# Learning a Binding Surface One Mutation at a Time

The target is a bacterial protein of the MoaD/ThiS family, and the binder is a 75-residue miniprotein.

Target sequence: MRCWTTIMPAGAGQMTASQGRKNWQSSALTDTITIRLFSTLGRFARGGKTEFDLEWHPGMQVQDVLNILKIPETAERVILVNSRYSEPDKELLPQDTIVLFPPMTGG

Starting binder sequence: PSARDIVNAGVDAENGTKKEMEKFIKLAIRYVKKKGDKKTAKRLKKLYKKFLKSKDPKKIMRKAMWVFVMFLKNQ

Folding the sequences together gives this model.
């Protein structure tokens, strides 16, 4: 049984079997972030999905997400990371949710 | 519900039913009132009244989402 939330019960990193070994491990291959595209930004969806995951890597920023989705800098957008306003240089953590909104252009 | 839950409800509602859109707007109003922002709450309530009568409720819901997102930006 694997569970990210149980990784930290002891404070030294964490483990499953004996205490204190190499172990817990986290693997970059299992870490993801979730992307949700609102309104007209859905045109940048992958496979027609407006919600999907991307692989996370240490040092990853919102700008990397914009680049992967090929959202050009001329497309104005508002960025929320975990429901808080963010800029493209915001560094992301595993399991972050990023919601991208176009600016209002009128009603 | 948390701000995250409410944002997700609004994103889901964009491709959902009018009932789902209404649920989002009500949650946003309640949340903004709880945080003490009377001005934003009034804006959302005005949009809610328009939403109920609108021939294009999705357009009004999108405007309500923007108001809520800008409220979150200013926290």
């Amino acid at each position: 049984m694997r569970c990210w939330t149980t990784i930290m019960p002891a404070g030294a990193g964490q483990m499953t079997a004996s205490q204190g070994r190499k172990n817990w491990q986290s693997s970059a291959l299992t870490d993801t972030i979730t992307i949700r595209l609102f309104s007209t930004l859905g045109r940048f969806a992958r496979g027609g999905k407006t919600e999907f995951d991307l692989e996370w890597h240490p040092g990853m920023q919102v700008q990397d997400v914009l680049n992967i989705l090929k959202i050009p800098e001329t497309a104005e957008r508002v960025i929320l990371v975990n429901s808080r306003y963010s800029e493209p240089d915001k560094e992301l953590l595993p399991q972050d949710t990023i919601v991208l909104f176009p600016p209002m252009t009128g009603g | 519900p948390s701000a995250r839950d409410i944002v997700n409800a609004g994103v889901d509602a964009e491709n959902g039913t009018k009932k789902e859109m209404e649920k989002f707007i009500k949650l946003a109003i309640r949340y903004v009132k709880k945080k003490g922002d009377k001005k934003t709450a009034k804006r959302l309530k005005k949009l809610y009244k328009k939403f109920l009568k609108s021939k294009d409720p999705k357009k009004i819901m999108r405007k309500a989402m923007w108001v809520f997102v800008m409220f979150l930006k200013n926290q």

Everything reported here, structures and outcomes alike, is computed: each result is a predicted change in binding, not one measured in a laboratory.

## 1. V11F/K23E/R62H

Assuming the V11F/K23E/R62H variant were built, would it beat the starting design, which is the current lead, at binding the target? Probably not; the two are predicted to come out about even, so the lead stays as it is.

The mutations touch three helices of the binder. On helix 1, Val11 becomes the larger, aromatic Phe; on helix 2, Lys23 changes from positive to negative Glu; on helix 4, Arg62 becomes His. The starting design has no reliably modelled placement on the target, and neither does this variant. With no trustworthy contacts before or after, the model offers no structural reason for the tie.

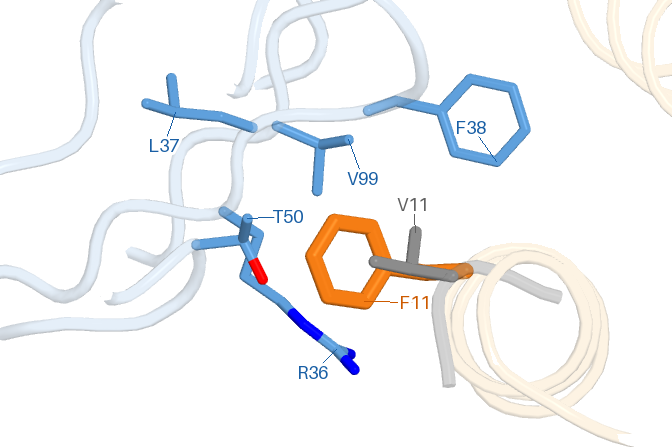
Close-up of V11F, with the old side chain in gray, the new one in orange and the target's Arg36, Leu37, Phe38, Thr50 and Val99 in blue. Each close-up shows one of several predicted models, with close polar atoms joined by dashes; the text counts only contacts that most of the models share.

## 2. V7I/K59E/K73A

Quick sanity check on V7I/K59E/K73A: gain, loss, or wash? A wash, by prediction, and the current lead is unchanged.

The lead still gives no dependable contacts to compare against, but the variant shows some. On the binder's helix 1, Ile7 rests against the target's Leu80, greasy against greasy. On helix 4, Ala73 sits against the target's Tyr85, while Glu59 only grazes its Met104. These contacts look reasonable, yet they bring no predicted advantage. A plausible contact in a model is not, by itself, evidence of a stronger binder.

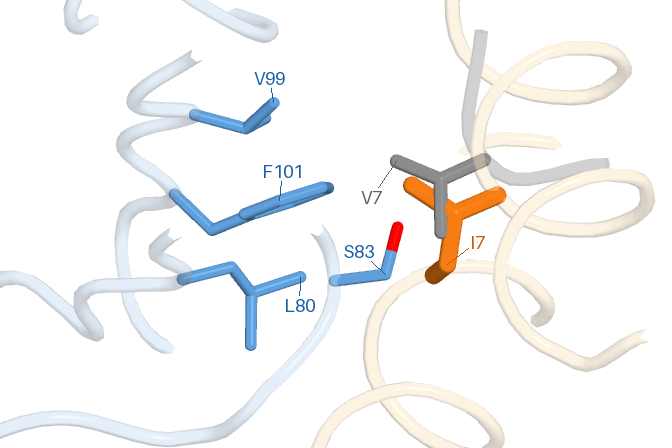
Close-up of V7I, with the target's Leu80, Ser83, Val99 and Phe101.

## 3. V69F/K73E

Is the V69F/K73E variant expected to keep, gain or lose binding to the target? It is likely to lose binding, so the current lead remains the starting design.

Both positions lie near the end of the binder's helix 4. V69F exchanges a compact greasy side chain for a bulky aromatic one, and K73E turns a positive charge into a negative one. Neither residue has a reliable contact in the lead or in the variant, so the model cannot say whether the added bulk, the reversed charge or both account for the predicted loss.

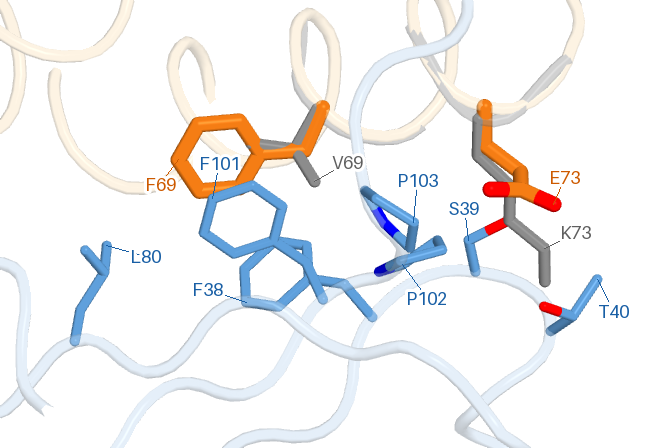
Close-up of V69F and K73E, with the old binder laid onto the new pose and the target's Phe38, Ser39, Thr40, Leu80, Phe101, Pro102 and Pro103 shown.

## 4. N8Q/M65T

Will N8Q/M65T let the binder engage the target more strongly? No, less strongly, according to the prediction, and the lead does not change.

On helix 1, N8Q lengthens a side chain while keeping its amide group. On helix 4, M65T is a bigger change in character: a long, flexible, greasy side chain gives way to a short one with a hydroxyl. The loss of greasy surface may be part of the problem, but that is only an inference. Neither the old nor the new residues have dependable contacts, and the two mutations were not separated.

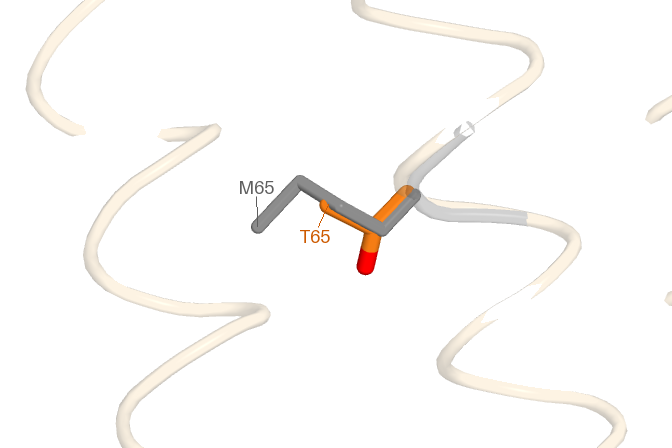
Close-up of M65T, with the old binder laid onto the new pose and no target residue close enough to be drawn.

## 5. D12R/K59R

Suppose the D12R/K59R variant were built: would it beat the current lead at binding the target? Probably not; they are predicted to be about even, and the lead stays put.

D12R reverses a charge on the binder's helix 1, and the new Arg12 ends up near the target's Arg36. Two positive groups close together should repel, so this looks like a poor pairing. It costs nothing clear here, perhaps because the lead has no reliably modelled contact at this position to lose. On helix 4, K59R preserves the positive charge, and Arg59 finds no lasting partner on the target.

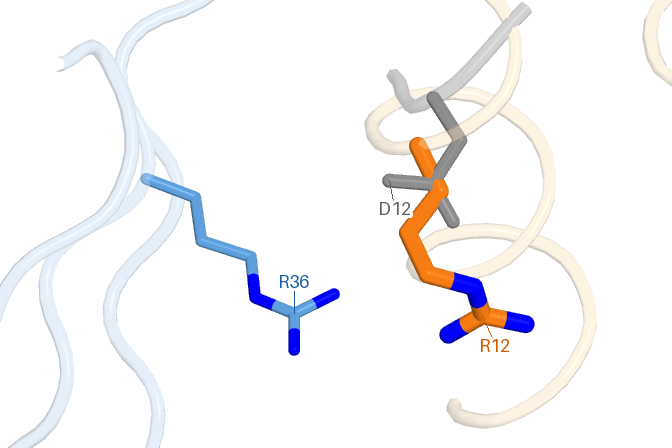
Close-up of D12R, with the target's Arg36.

## 6. K63A/W66S

K63A/W66S: gain, loss, or wash? A gain, by prediction. Both mutations are carried forward, and this variant becomes the current lead.

The two positions are close together on the binder's helix 4. K63A removes a long, charged side chain, and Ala63 has no lasting contact with the target. W66S replaces a large aromatic ring with a small polar group, and Ser66 only brushes the target's Met104. Such light contacts cannot account for the gain directly. One possible inference is that less bulk on this helix lets it settle closer to the target, but the two mutations arrived together and neither can claim the credit.

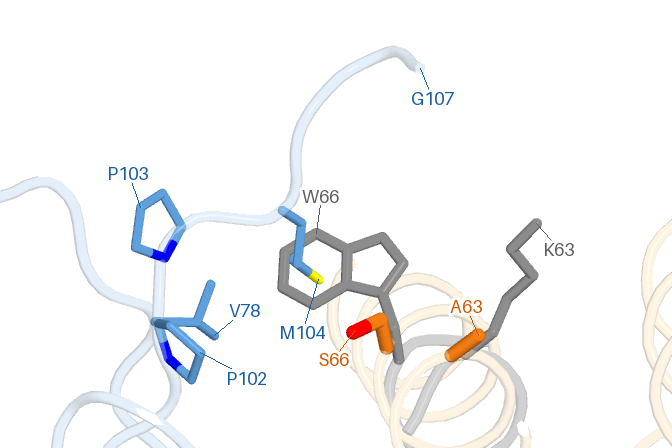
Close-up of W66S and K63A, with the target's Val78, Pro102, Pro103, Met104 and Gly107.

## 7. E14N/V69L

What should we expect of the E14N/V69L variant: to keep, gain or lose binding to the target? It is likely to lose binding, and by a wide margin, so the current lead is kept.

The lead now has contacts worth reading. On helix 1, the binder's Glu14 lies against the target's Phe38 and hydrogen-bonds to the backbone of Ser39. On helix 4, Val69 nestles among the target's Val78, Leu80, Phe101 and Met104. In the variant, neither Asn14 nor Leu69 has a reliable placement. Asn gives up Glu's negative charge and Leu is bulkier than Val; either could contribute, and this pair cannot tell them apart.

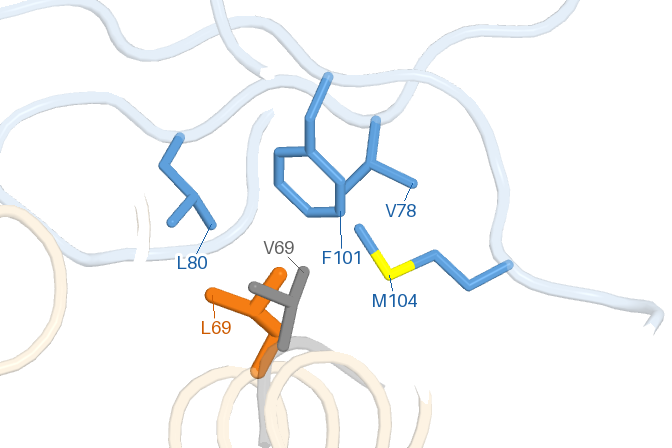
Close-up of V69L, with the target's Val78, Leu80, Phe101 and Met104.

## 8. V11E/K73F

Will V11E/K73F let the binder hold the target more strongly? No, far less strongly in the prediction, and the lead is unchanged.

In the lead, the binder's Val11 on helix 1 rests against the target's Arg36, and Lys73 on helix 4 lies along its Tyr85. Simple charge reasoning might favor Glu11 beside a positive Arg36, and aromatic Phe73 beside Tyr85. Yet the variant has no dependable contact at either position. The contacts do not reveal which mutation does the damage, only that matching residue types on paper is not enough.

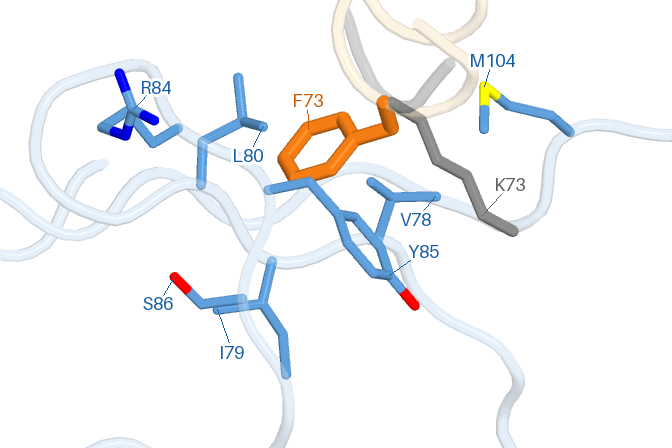
Close-up of K73F, with the variant laid onto the earlier design's pose and the target's Val78, Ile79, Leu80, Arg84, Tyr85, Ser86 and Met104 shown.

## 9. I6V/E14D

Assuming someone built the I6V/E14D variant, would it beat the current lead at binding the target? Most likely, yes, and the predicted improvement is large. Both mutations are carried forward in a new lead.

Both changes are on the binder's helix 1, and both are conservative. I6V trims a greasy side chain that has no lasting contact before or after. E14D shortens an acidic one, and Asp14 keeps what Glu14 had: contact with the target's Phe38 and a hydrogen bond to the backbone of Ser39. Because the listed contacts are the same, they do not explain so large a gain, nor do they show which mutation matters more.

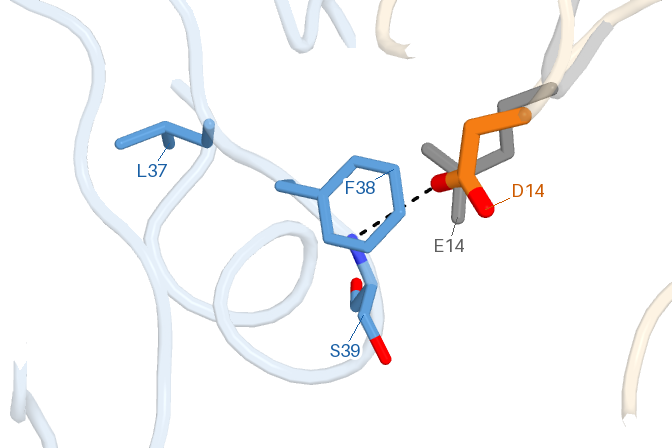
Close-up of E14D, with the target's Leu37, Phe38 and Ser39.

## 10. V7I/V11F

V7I/V11F on the new lead: gain, loss, or wash? A loss, and a large one by prediction. The lead stays as it is.

At first sight the binder's helix 1 gains contacts. Ile7 keeps Val7's hold on the target's Leu80 and adds Ser83, while Phe11 reaches Leu37, Phe38 and Val99 as well as the Arg36 that Val11 already touched. But two neighbors lose out: the binder's Asp12 drops its salt bridge with the target's Arg36, and its Met61 leaves Phe38. The larger ring at position 11 may be crowding them out, though V7I came along with it.

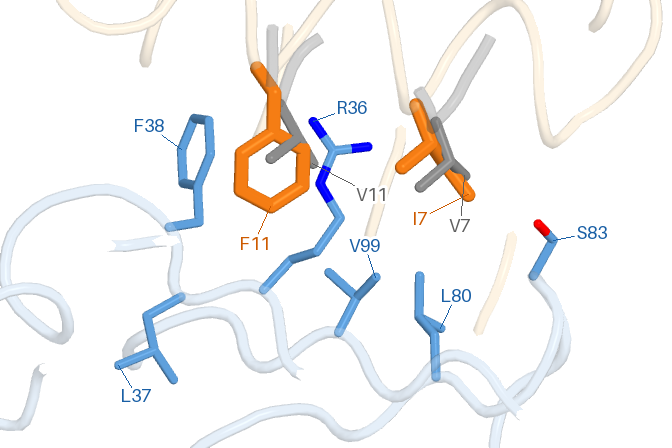
Close-up of V11F and V7I, with the target's Arg36, Leu37, Phe38, Leu80, Ser83 and Val99.

## 11. V11F/R62L

Is the V11F/R62L variant likely to keep, gain or lose binding to the target? To lose binding, again by a wide predicted margin, so the lead holds.

Phe11 on helix 1 now meets the target's Arg36, Phe38 and Glu51. On helix 4, Arg62 had lain against Phe38 and Ser39; Leu62 merely grazes Met104. The binder's Leu72 does gain contact with Leu80, but Asp12's salt bridge with Arg36 and Met61's contact with Phe38 are both gone. A lost charge pair is a sensible suspect, although R62L also changes the interface.

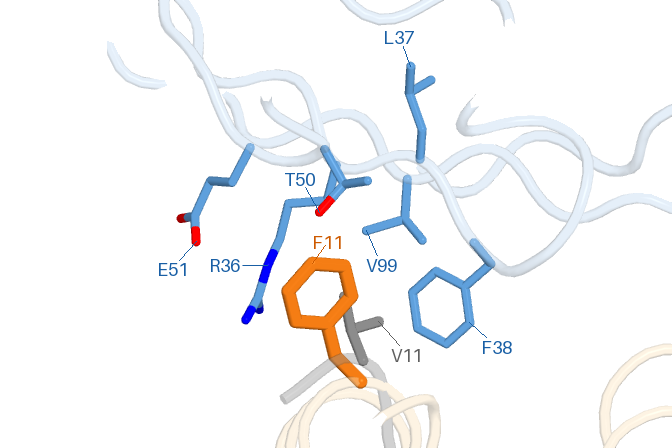
Close-up of V11F, with the target's Arg36, Leu37, Phe38, Thr50, Glu51 and Val99.

## 12. V11F/E20D/D56K

Will V11F/E20D/D56K let the binder engage the target more strongly? No, far less strongly, as predicted, and the lead is retained.

E20D on helix 2 and D56K in a loop involve residues without lasting target contacts, before or after. Phe11 again spreads over the target's Arg36, Leu37, Phe38 and Val99. Meanwhile the binder's Val7 loses Leu80, Asp12 loses its salt bridge with Arg36, and Met61 loses Phe38. The inference is that Phe11's extra greasy contact does not repay what its neighbors give up, though D56K's charge reversal cannot be ruled out as a contributor.

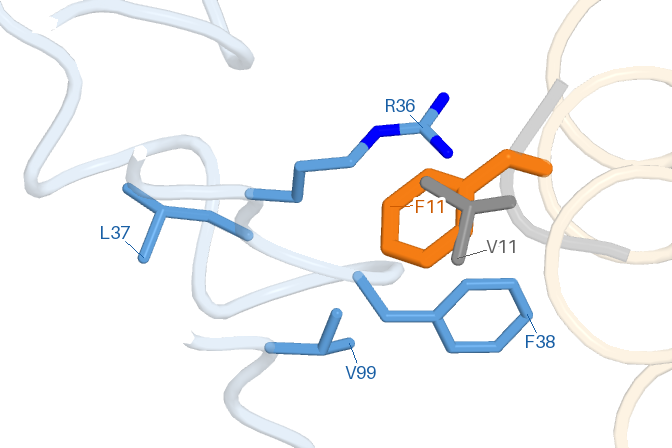
Close-up of V11F, with the target's Arg36, Leu37, Phe38 and Val99.

## 13. V11F/K59R

If the V11F/K59R variant were built, would it beat the current lead at binding the target? Probably not; it is predicted to fall far short, and the lead does not move.

K59R keeps its positive charge on helix 4 and has no lasting contact either way. Phe11 touches the target's Arg36, Phe38 and Glu51. Elsewhere the binder gains contacts: Val7 with Ser83, Leu72 with Leu80, and a hydrogen bond from Ser66 to the backbone of Met104. Against that, Asp12's salt bridge with Arg36 disappears, and Met61 and Arg62 both leave Phe38. Counting new contacts would mislead here; the lost charge pair may weigh more.

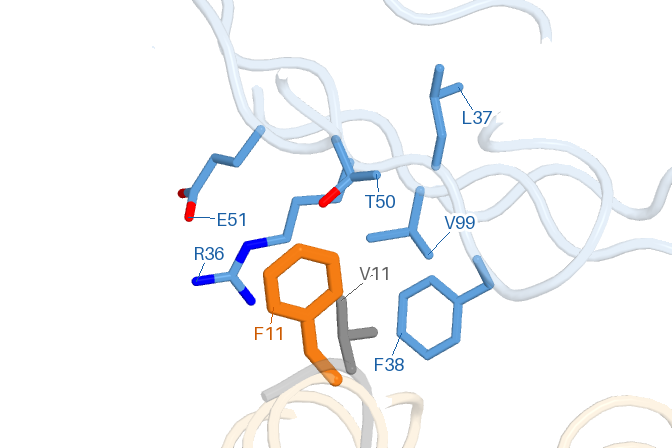
Close-up of V11F, with the target's Arg36, Leu37, Phe38, Thr50, Glu51 and Val99.

## 14. R4P/R43K/R62K

R4P/R43K/R62K: gain, loss, or wash? A gain, by prediction, and all three mutations are carried forward in a new lead.

On helix 1, Arg4 only grazed the target's Asn82 and Ser83, whereas Pro4 sits firmly against Ser83. On helix 3, Lys43 lightly touches Gly107, where Arg43 had no lasting contact. On helix 4, Lys62 gives up Arg62's contact with Phe38 but hydrogen-bonds to Ser39, a fitting partner for a polar, charged side chain. The binder's Leu72 also gains Leu80. These shifts are consistent with the gain, but the three mutations share it.

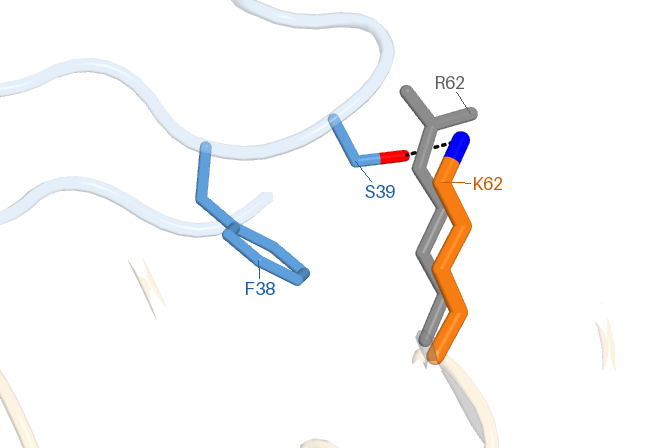
Close-up of R62K, with the target's Phe38 and Ser39.

## 15. P4K/V7I/D12E

Would the P4K/V7I/D12E variant be expected to keep, gain or lose binding to the target? It is likely to lose binding, with a large predicted drop, so the lead remains.

All three mutations fall on the binder's helix 1. In the lead, Pro4 rests against the target's Ser83, Val7 against Leu80 and Ser83, and Asp12 forms its salt bridge with Arg36. None of the replacements has a reliable placement. D12E even keeps the negative charge, so charge alone does not secure this position; Glu's extra length may matter, but the other two mutations could be equally responsible.

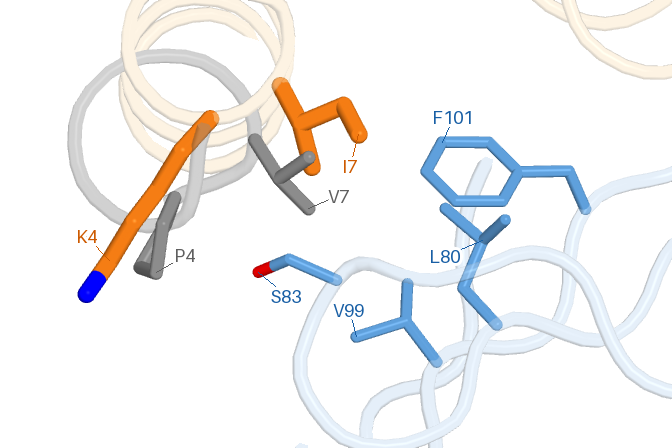
Close-up of V7I and P4K, with the target's Leu80, Ser83, Val99 and Phe101.

## 16. D12K/K62L

Will D12K/K62L let the binder grip the target more strongly? No, far less strongly in the prediction, and the lead is unchanged.

D12K replaces the negative partner of the target's Arg36 with a positive side chain; the salt bridge vanishes and Lys12 finds no lasting contact. On helix 4, Leu62 trades Lys62's hydrogen bond with Ser39 for contact with Phe38. The binder's Met70 also loses Gly106. Putting like charge near Arg36 is a reasonable explanation for part of the loss, with K62L a possible contributor.

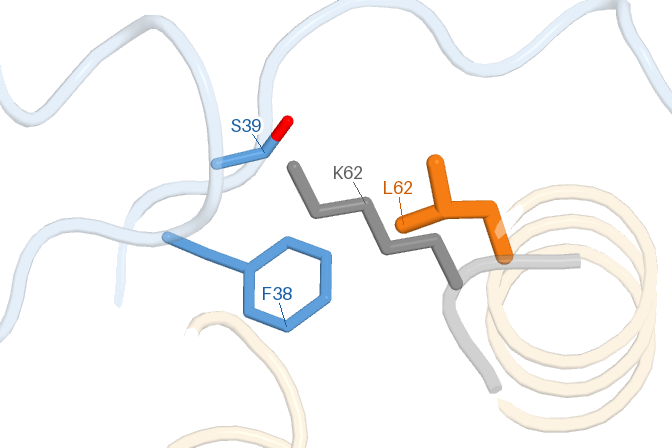
Close-up of K62L, with the target's Phe38 and Ser39.

The best design overall is therefore the one from step 14, carrying R4P, I6V, E14D, R43K, R62K, K63A and W66S. It is predicted to bind far better than the starting design.

Final binder sequence: PSAPDVVNAGVDADNGTKKEMEKFIKLAIRYVKKKGDKKTAKKLKKLYKKFLKSKDPKKIMKAAMSVFVMFLKNQ

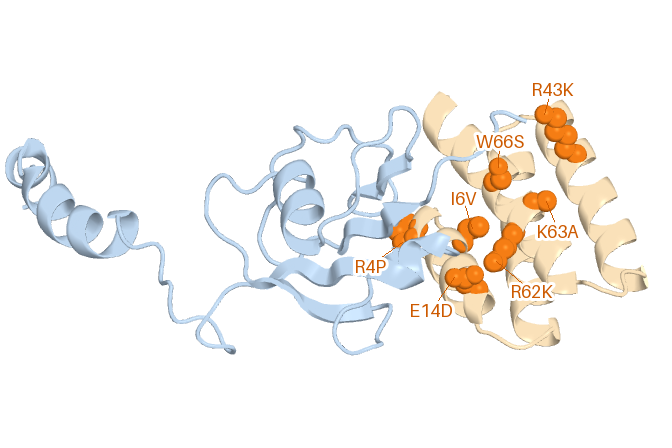
The whole final complex, with the target in pale blue, the binder in pale orange and the side chains that differ from the start as orange spheres.

## What this target wants from a binder

The predictions favor two binder helices, 1 and 4, sharing the work. On helix 1, position 12 calls for a negative side chain facing the target's Arg36, and Asp is the one to keep: Glu and Lys both appear in variants predicted to be far worse. Position 14 suits a short acidic residue that touches Phe38 and hydrogen-bonds to the backbone of Ser39. Asn8 adds a hydrogen bond to Arg36.

Position 11 is best left as compact Val. Once the binder has a confident placement, every variant with Phe11 is predicted to be far worse and loses the Asp12 salt bridge, though Phe11 was never tried alone. Val7 is also worth keeping against Leu80 and Ser83; Ile there never helps, but it too always came with other mutations.

Helix 4 supplies greasy contact. Met65 covers Phe38 and Phe101, Val69 fits against Val78, Phe101 and Met104, and Leu72 meets Leu80. Larger residues at 69 and a polar one at 65 appear only in losing combinations. Between these, small Ser66 touches Met104 and hydrogen-bonds to the backbone of Thr105, while Lys62 pairs with Ser39; Leu at 62 appears only in losing variants. Lys73 beside Tyr85 is a reasonable default.

Above all, the predictions favor protecting the contacts already in place over adding bulk to gain new ones.